Reading a nanobody interface on a bacterial cellulase, one candidate at a time

The target is a bacterial cellulase, possibly a single domain of it: MIVLGFRSDPLTPRYAIVDGVATPLVLLNADSESRLRFPADCSEEAAKVTWLYREFERIFHTHTDIDRVVIKKGEFMQGDNNAKRVASYQEAALLLYCGLHNKPVVTKIYASLGTRSAQVRDHAIARVGQTTRYWDSKMADAVIAAWWGATNP
The binder is a nanobody of 121 residues, which starts as: QVQLVESGGGLVQAGGSLRLSCAASGFTISTHFMWWYRQAPGKEREWVAAINNDGSKTWYADSVKGRFTISRDNAKNTVYLQMNSLKPEDTAVYYCNVDRRNSAGQRGQYWGQGTQVTVSA

A model of the two together, with the target as the first chain:
Amino acid sequence: MIVLGFRSDPLTPRYAIVDGVATPLVLLNADSESRLRFPADCSEEAAKVTWLYREFERIFHTHTDIDRVVIKKGEFMQGDNNAKRVASYQEAALLLYCGLHNKPVVTKIYASLGTRSAQVRDHAIARVGQTTRYWDSKMADAVIAAWWGATNP
Amino acid sequence: QVQLVESGGGLVQAGGSLRLSCAASGFTISTHFMWWYRQAPGKEREWVAAINNDGSKTWYADSVKGRFTISRDNAKNTVYLQMNSLKPEDTAVYYCNVDRRNSAGQRGQYWGQGTQVTVSA
């Protein structure tokens, strides 16, 4: 399976594309675009969600053979805040894209992905690899999500 | 030439067992997931079972879970489907399948010719 993994971020959402057709797994965008950046003039939530949806259209047009999407969602925590709302909006844009285009999609938390916050970077590297332009725990979240989709049909 | 050849199908009474084999040639299965599908007359092909590259994980459709077992022997380049407690609704042509890249890097689905399984009441 070829899988897109997604991790939200208020300013720079991350995605990873893992080719799991054969072993070893390959991180297809290791040396290319792996984080998105909202335009400076994109301040309203409707504009941000619309822009992000158009970016998904572009990504799936560029990578026509993605079989499945896995979204790393935040762990359940009581209360509400702007970061949780923004995460939900971004995830909803990708869920909508997948629903309209018949792309299988699931959302997963760390426990379901066989990792945790403290280990996600090491697990991403060991199981798949890392990106070279930008690397942090949110990028690793996207890689692990894609890894899970490539190894669990 | 990639080739998948299924065998071991036949006619069996309900409650019986069959073991299907899928012999692969032209590539080494040890780096790939392997799949079984089936197609009953007048129906769409449906997924039955999957096994990862080293056999450490298996997955099954709900309709066959607990009755069917997928396995692999990478040294023999062969995948198996053990079918127990067979039901008339298991009647179908059974296909072995792999998703792989050819030598030119082009991705494709590869299918065997299938083997008929018929389960009488």

Both chains are numbered sequentially from their first residue. The site on the target combines several short stretches: M1 and I2 at the start of the chain, D19 to T23 with nearby L25, the acidic pair D65 and D67, and A150 to P153 near the end. It offers small and greasy surfaces beside three negative charges.

The nanobody reaches this site with its three binding loops and their edges. From the first loop region, T31 forms a backbone-to-backbone hydrogen bond with the target's T23, H32 rests on A22, F33 covers T151 and P153, and W35 also touches P153. From the second, N53 lies against T23, and W59 against N152 and P153. From the third, R101 forms a salt bridge with D19, while R107 pairs with D67, hydrogen-bonds to the backbone of D65 and lies over I2 and V21. D99 touches V21, but sits near D67, which is also negative.

All the structures here, and all the effects on binding, are computed by a prediction model; none has been measured in a laboratory. Each candidate carries mutations made on the best design so far.

What happens to binding if we go with D99Y+R107H? Both residues are in the third loop. D99 touches the target's V21 with D67 close by, and R107 holds D67, the D65 backbone, I2 and V21. Predicted binding gets much weaker, and the starting design stays the best so far. The model finds no reliable placement for this candidate, so there are no new contacts to read. A likely factor is that histidine is shorter than arginine and less dependably charged, which suits D67 less well.

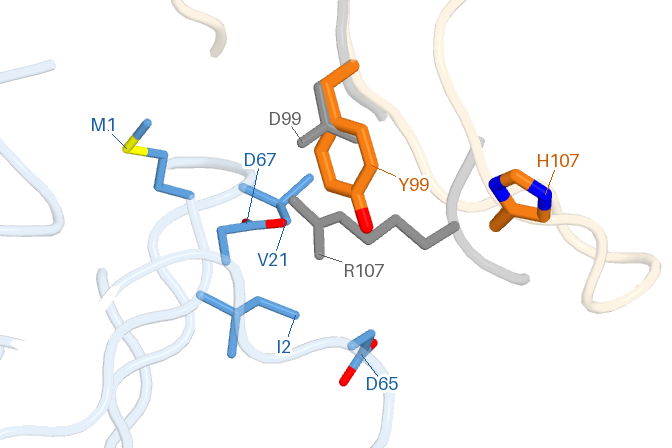
D99Y+R107H laid onto the earlier design's pose, with the old side chains gray, the new ones orange and the target's M1, I2, V21, D65 and D67 blue. These views use one predicted model apiece and draw its polar contacts as dashes; the text counts only contacts that most of the models share.

After A50L+R107F, how well does this binder bind? A50, in the second loop region, only grazes the target's P153; R107 has the same acidic and greasy partners as before. Probably far less well than the best design so far, which is kept. Again the predicted complex is too uncertain to give contacts. Phenylalanine could still cover greasy surface, but it has no charge to offer D67, which may be part of the problem. The share due to A50L is unknown.

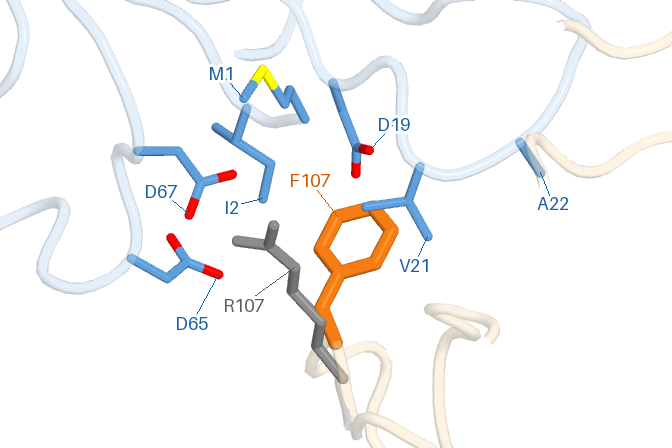
R107F laid onto the earlier design's pose, with the target's M1, I2, D19, V21, A22, D65 and D67.

Verdict on H32F+D99M? H32, in the first loop, rests on the target's A22, and D99 touches V21 near D67. Both replacements are greasier, and M99 also removes a negative charge from beside another. Detrimental, by a wide predicted margin, so neither mutation is carried forward. The model gives no dependable interface. Removing the like charge evidently isn't enough to help in this pairing, and the contacts can't say which mutation does the harm.

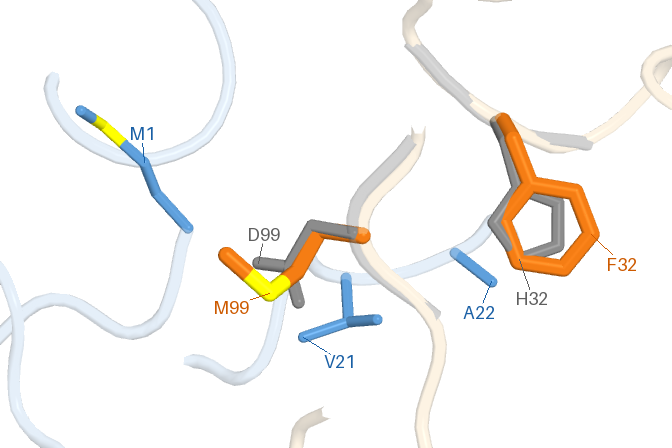
D99M+H32F laid onto the earlier design's pose, with the target's M1, V21 and A22.

Does D99E+R107L improve binding, or is it a liability? At 99 the negative charge stays, on a slightly longer side chain near the target's D67. At 107 the arginine that pairs with D67 and reaches the D65 backbone becomes a greasy leucine. It's a serious liability in the prediction, and the starting design remains the best so far. No trustworthy pose comes out. The loss of positive charge opposite D67 probably contributes, though E99 changes at the same time.

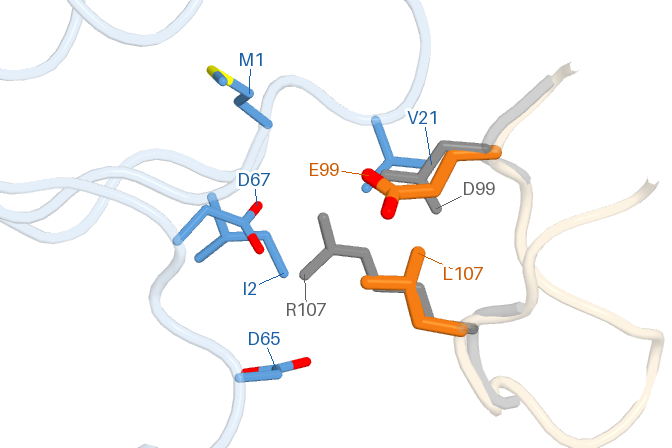
R107L+D99E laid onto the earlier design's pose, with the target's M1, I2, V21, D65 and D67.

What happens to binding if we go with R100V+R101K? These are neighbors in the third loop. R100 has only marginal contact with the target's V21, while R101 forms the salt bridge with D19. Binding is predicted to get much weaker, and both arginines stay. The model can't place the candidate with confidence. Lysine keeps the positive charge, so charge alone doesn't account for the result; V100 may matter too, and the two aren't separated here.

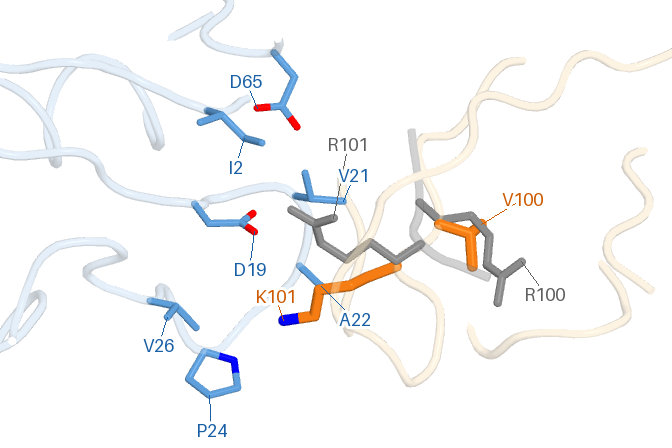
R101K+R100V laid onto the earlier design's pose, with the target's I2, D19, V21, A22, P24, V26 and D65.

After W35Y+N53R, how well does this binder bind? W35, at the edge of the first loop, touches the target's P153, and N53 in the second loop lies against T23. Probably less well than before, so the best design so far is unchanged. This time the contacts can be read. Y35 still touches P153, and R53 gains hydrogen bonds to T23 and to the backbone of G20 and A22. Meanwhile H32 loses A22, and T31's backbone now bonds to T23 without the earlier backbone-to-backbone pairing. The new bonds may simply not repay that disturbance.

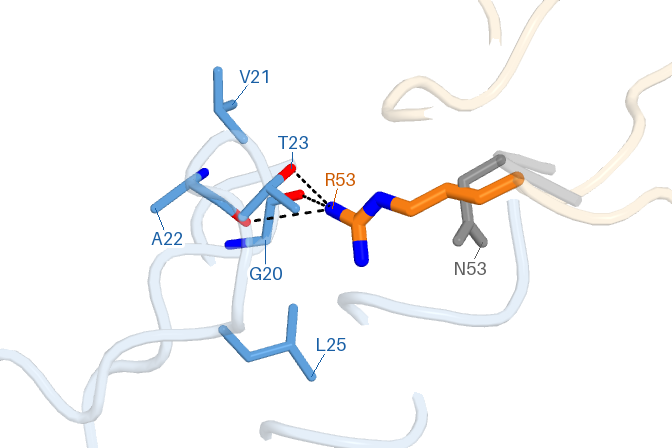
N53R, with the target's G20, V21, A22, T23 and L25.

Verdict on W35Y+W59L? W35Y returns with a different partner. W35 touches the target's P153, and W59, at the edge of the second loop, covers N152 and P153. Beneficial, according to the prediction, and both mutations are carried forward in a new best design. Y35 now barely meets M1, and L59 keeps P153 but gives up N152. Around them, F33 picks up N152, while A50 and N52 reach P153; N53 loses its firm contact with T23, and D99 its contact with V21. One plausible reading is that smaller side chains let the neighbors settle closer to P153. The credit belongs to the pair, since neither mutation is tried alone.

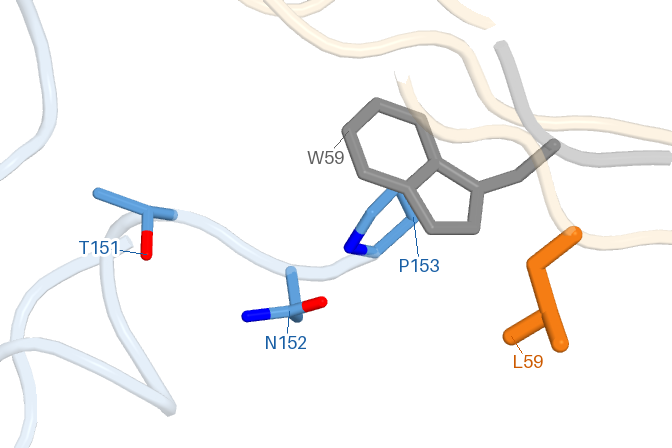
W59L, with the target's T151, N152 and P153.

Does Y35S+N53Y improve binding, or is it a liability? The new Y35 only skims the target's M1, and N53 has little more than a glancing contact with T23. It improves predicted binding, and this becomes the best design so far, carrying S35, Y53 and L59. S35 makes no steady contact with the target. Y53 does much more: its side chain hydrogen-bonds to the backbone of G20 and A150 and covers T23 and L25, while A50 lets go of P153. Tyrosine combines an aromatic ring with a polar end, which probably suits this mixed patch, though S35 arrives with it.

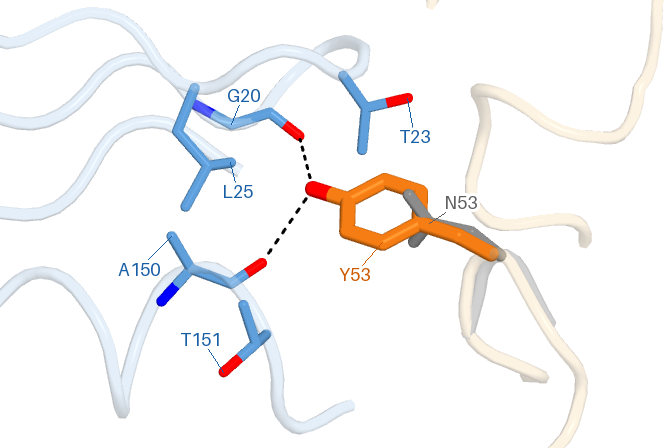
N53Y, with the target's G20, T23, L25, A150 and T151.

What happens to binding if we go with Y53Q+R101Y? Y53 now bridges the target's G20 and A150 and covers T23 and L25, while R101 holds D19. Binding is predicted to get much weaker, and the best design so far stands. No clear interface is predicted. Glutamine is polar but lacks an aromatic ring, and Y101 can't supply the positive charge that faces D19; either loss could matter.

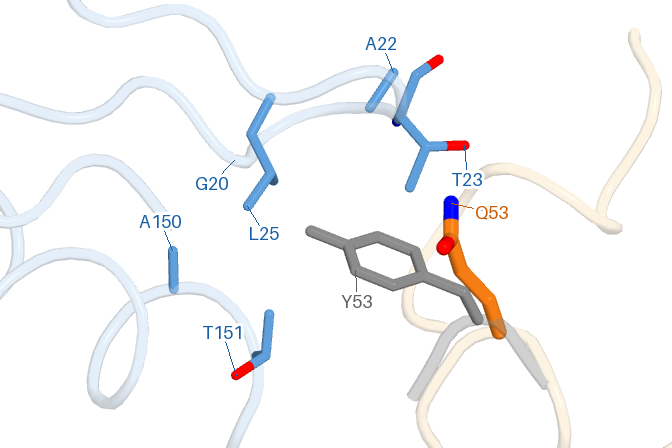
Y53Q laid onto the earlier design's pose, with the target's G20, A22, T23, L25, A150 and T151.

After Y53H+D99G, how well does this binder bind? Y53 has the same four partners, and D99 sits near the target's D67, with no firm contact of its own since W35Y+W59L. Probably much less well than before, so both residues are kept. The model doesn't commit to a pose. Histidine is aromatic and polar but smaller than tyrosine, so it may not cover as much. Glycine removes the side chain at 99 altogether, and its share can't be told apart.

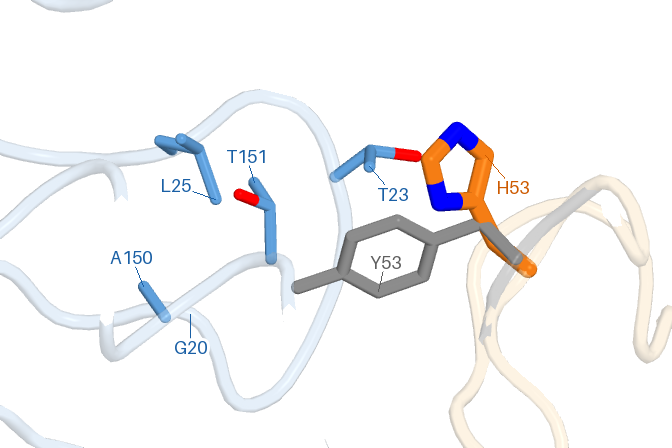
Y53H laid onto the earlier design's pose, with the target's G20, T23, L25, A150 and T151.

Verdict on D99I+R101K? D99 is the negative residue near the target's D67, and R101 pairs with D19. The first mutation removes a like charge, and the second keeps a positive one. Detrimental, and strongly so in the prediction; nothing is carried forward. The predicted placement is unreliable. On charge alone this swap looks harmless, so the contacts don't explain the result.

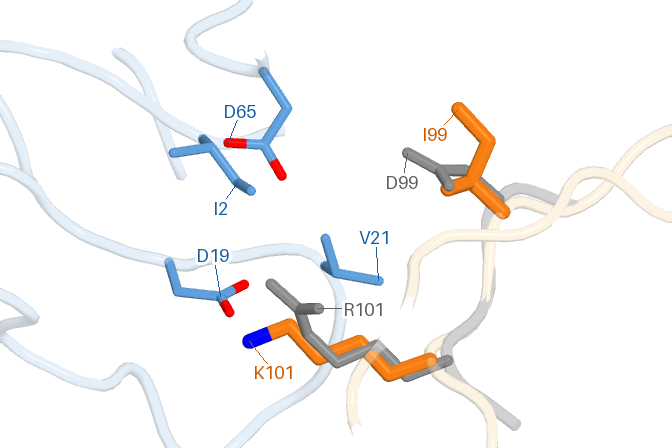
R101K+D99I laid onto the earlier design's pose, with the target's I2, D19, V21 and D65.

Does Y53N+R101P improve binding, or is it a liability? N53 is the starting residue, so this undoes one earlier mutation. Y53 touches the target's G20, A150, T23 and L25, and R101 forms the salt bridge with D19. It's a large liability in the prediction, and the best design so far is retained. The model offers no firm pose. Proline has no charge for D19, a likely cost, but the return to asparagine could also contribute.

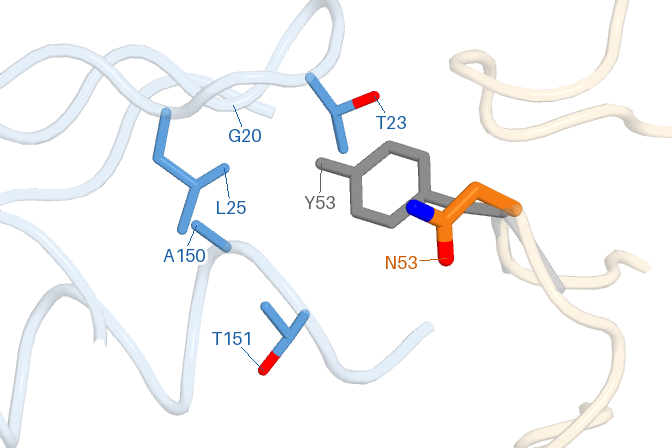
Y53N laid onto the earlier design's pose, with the target's G20, T23, L25, A150 and T151.

What happens to binding if we go with T31I+D99P? T31, in the first loop, bonds backbone to backbone with the target's T23; D99 lies near D67. Predicted binding becomes far weaker, and neither mutation is kept. No settled complex emerges. Since T31's recorded bond comes from its backbone, swapping the side chain needn't remove it, and the reason for the loss stays open.

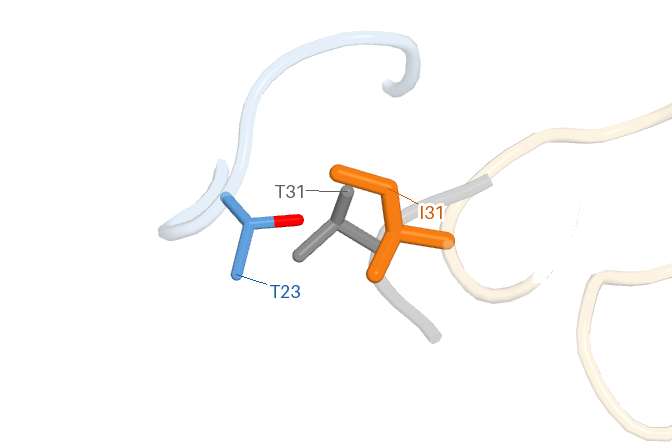
T31I, with the target's T23.

After H32L+R107Q, how well does this binder bind? H32 rests on the target's A22, and R107 serves D67, the D65 backbone, I2 and V21. Probably much less well than the best design so far, which stays in place. The predicted pose can't be trusted. Glutamine is polar but uncharged, so it can't form a salt bridge with D67, a plausible part of the loss; the effect of L32 is not isolated.

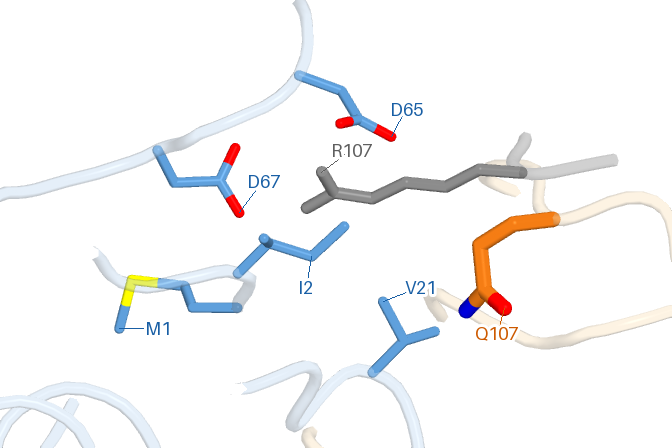
R107Q laid onto the earlier design's pose, with the target's M1, I2, V21, D65 and D67.

Verdict on F33L+R107K? F33 covers the target's T151, N152 and P153, and R107 has its usual four partners. Detrimental, again by a large predicted margin, and the best design so far is unchanged. Here the contacts are readable. K107 keeps D67, I2 and V21 but loses the hydrogen bond to the D65 backbone. L33 keeps only P153. A50 regains P153 and R101 adds a salt bridge with D65, but Y53 loses L25. The likely lesson is that positive charge at 107 isn't sufficient when F33's broad aromatic cover goes too.

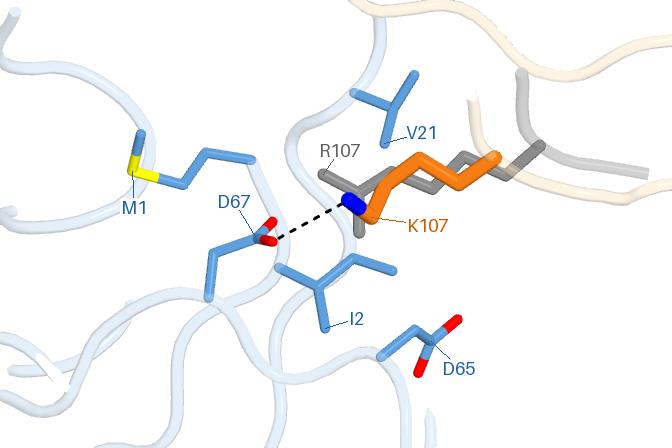
R107K, with the target's M1, I2, V21, D65 and D67.

Does Y53N+L59F improve binding, or is it a liability? Y53 holds the target's G20 and A150 backbone and covers T23 and L25; L59 touches P153. It's a liability in the prediction, a plain one, and both residues stay as they were. N53 keeps only T23. F59 regains N152 along with P153, but F33 gives up N152. Asparagine is smaller and not aromatic, so the shrunken contact at 53 probably outweighs what F59 adds.

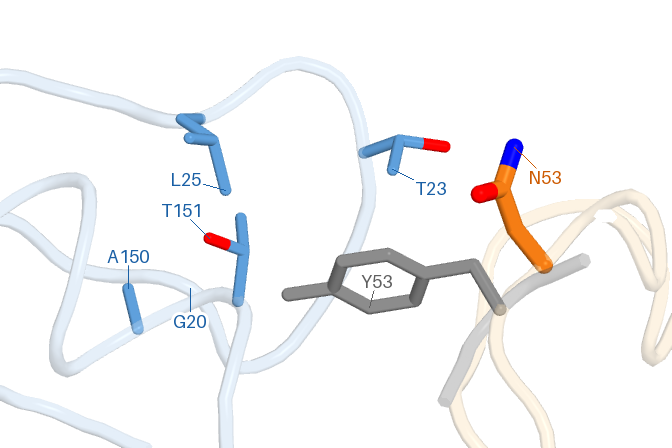
Y53N, with the target's G20, T23, L25, A150 and T151.

What happens to binding if we go with H32Y+Y53N? H32 rests on the target's A22, and Y53 has its four partners. Binding is predicted to get much weaker, so neither mutation is taken. No dependable contacts can be read. Losing tyrosine's larger surface at 53 may again hurt, but Y32 could be just as important.

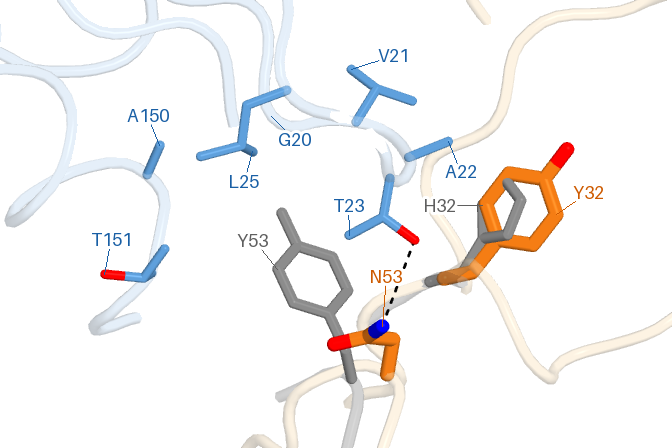
Y53N+H32Y, with the target's G20, V21, A22, T23, L25, A150 and T151.

The best design overall is therefore the one reached with Y35S+N53Y, which differs from the start by W35S, N53Y and W59L: QVQLVESGGGLVQAGGSLRLSCAASGFTISTHFMSWYRQAPGKEREWVAAINYDGSKTLYADSVKGRFTISRDNAKNTVYLQMNSLKPEDTAVYYCNVDRRNSAGQRGQYWGQGTQVTVSA

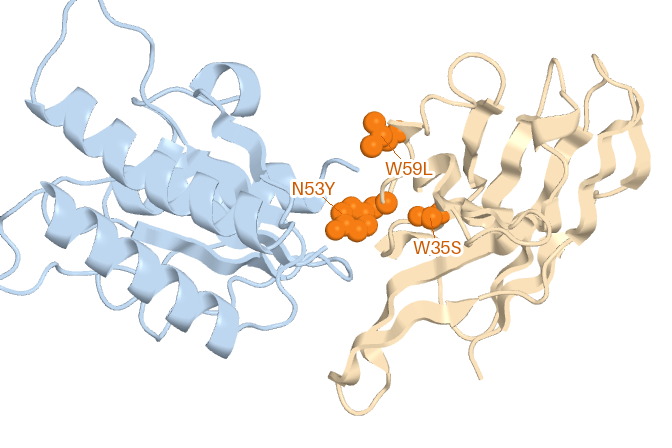
The whole final complex, with the target pale blue, the binder pale orange and the side chains that differ from the start shown as orange spheres.

It is predicted to bind better than the starting design. Besides the contacts already described, N52 hydrogen-bonds to the target's T151 backbone and touches P153, and K57 covers N152 and P153.

So what does this target want from a binder? The predictions favor arginine at 107, where it can meet D67, the D65 backbone and the greasy I2 and V21 together. Histidine, phenylalanine, leucine, glutamine and lysine all come with large losses there, though always beside another mutation. Arginine at 101, facing D19, also looks worth keeping: lysine, tyrosine and proline fare badly, with the same caution.

At 53, tyrosine is favored, as a side chain both aromatic and polar. Arginine, glutamine, histidine and asparagine appear only in losing pairs. Near P153, less bulk seems to help: leucine at 59 and serine at 35 belong to the best design, while phenylalanine at 59 appears in a weaker one. F33 looks useful for its wide cover of T151 to P153, and its one tested replacement, leucine, loses two of those contacts.

The quieter positions call for restraint. H32 is best left alone on present evidence, since phenylalanine, leucine and tyrosine all appear in poor candidates, as does isoleucine at T31. D99 is the puzzle: it sits near a like charge, yet no replacement tried there helps. The main things to avoid are giving up the positive charges that face D19 and D67, and judging a mutation by a single contact, because pairs of mutations can hide which one matters.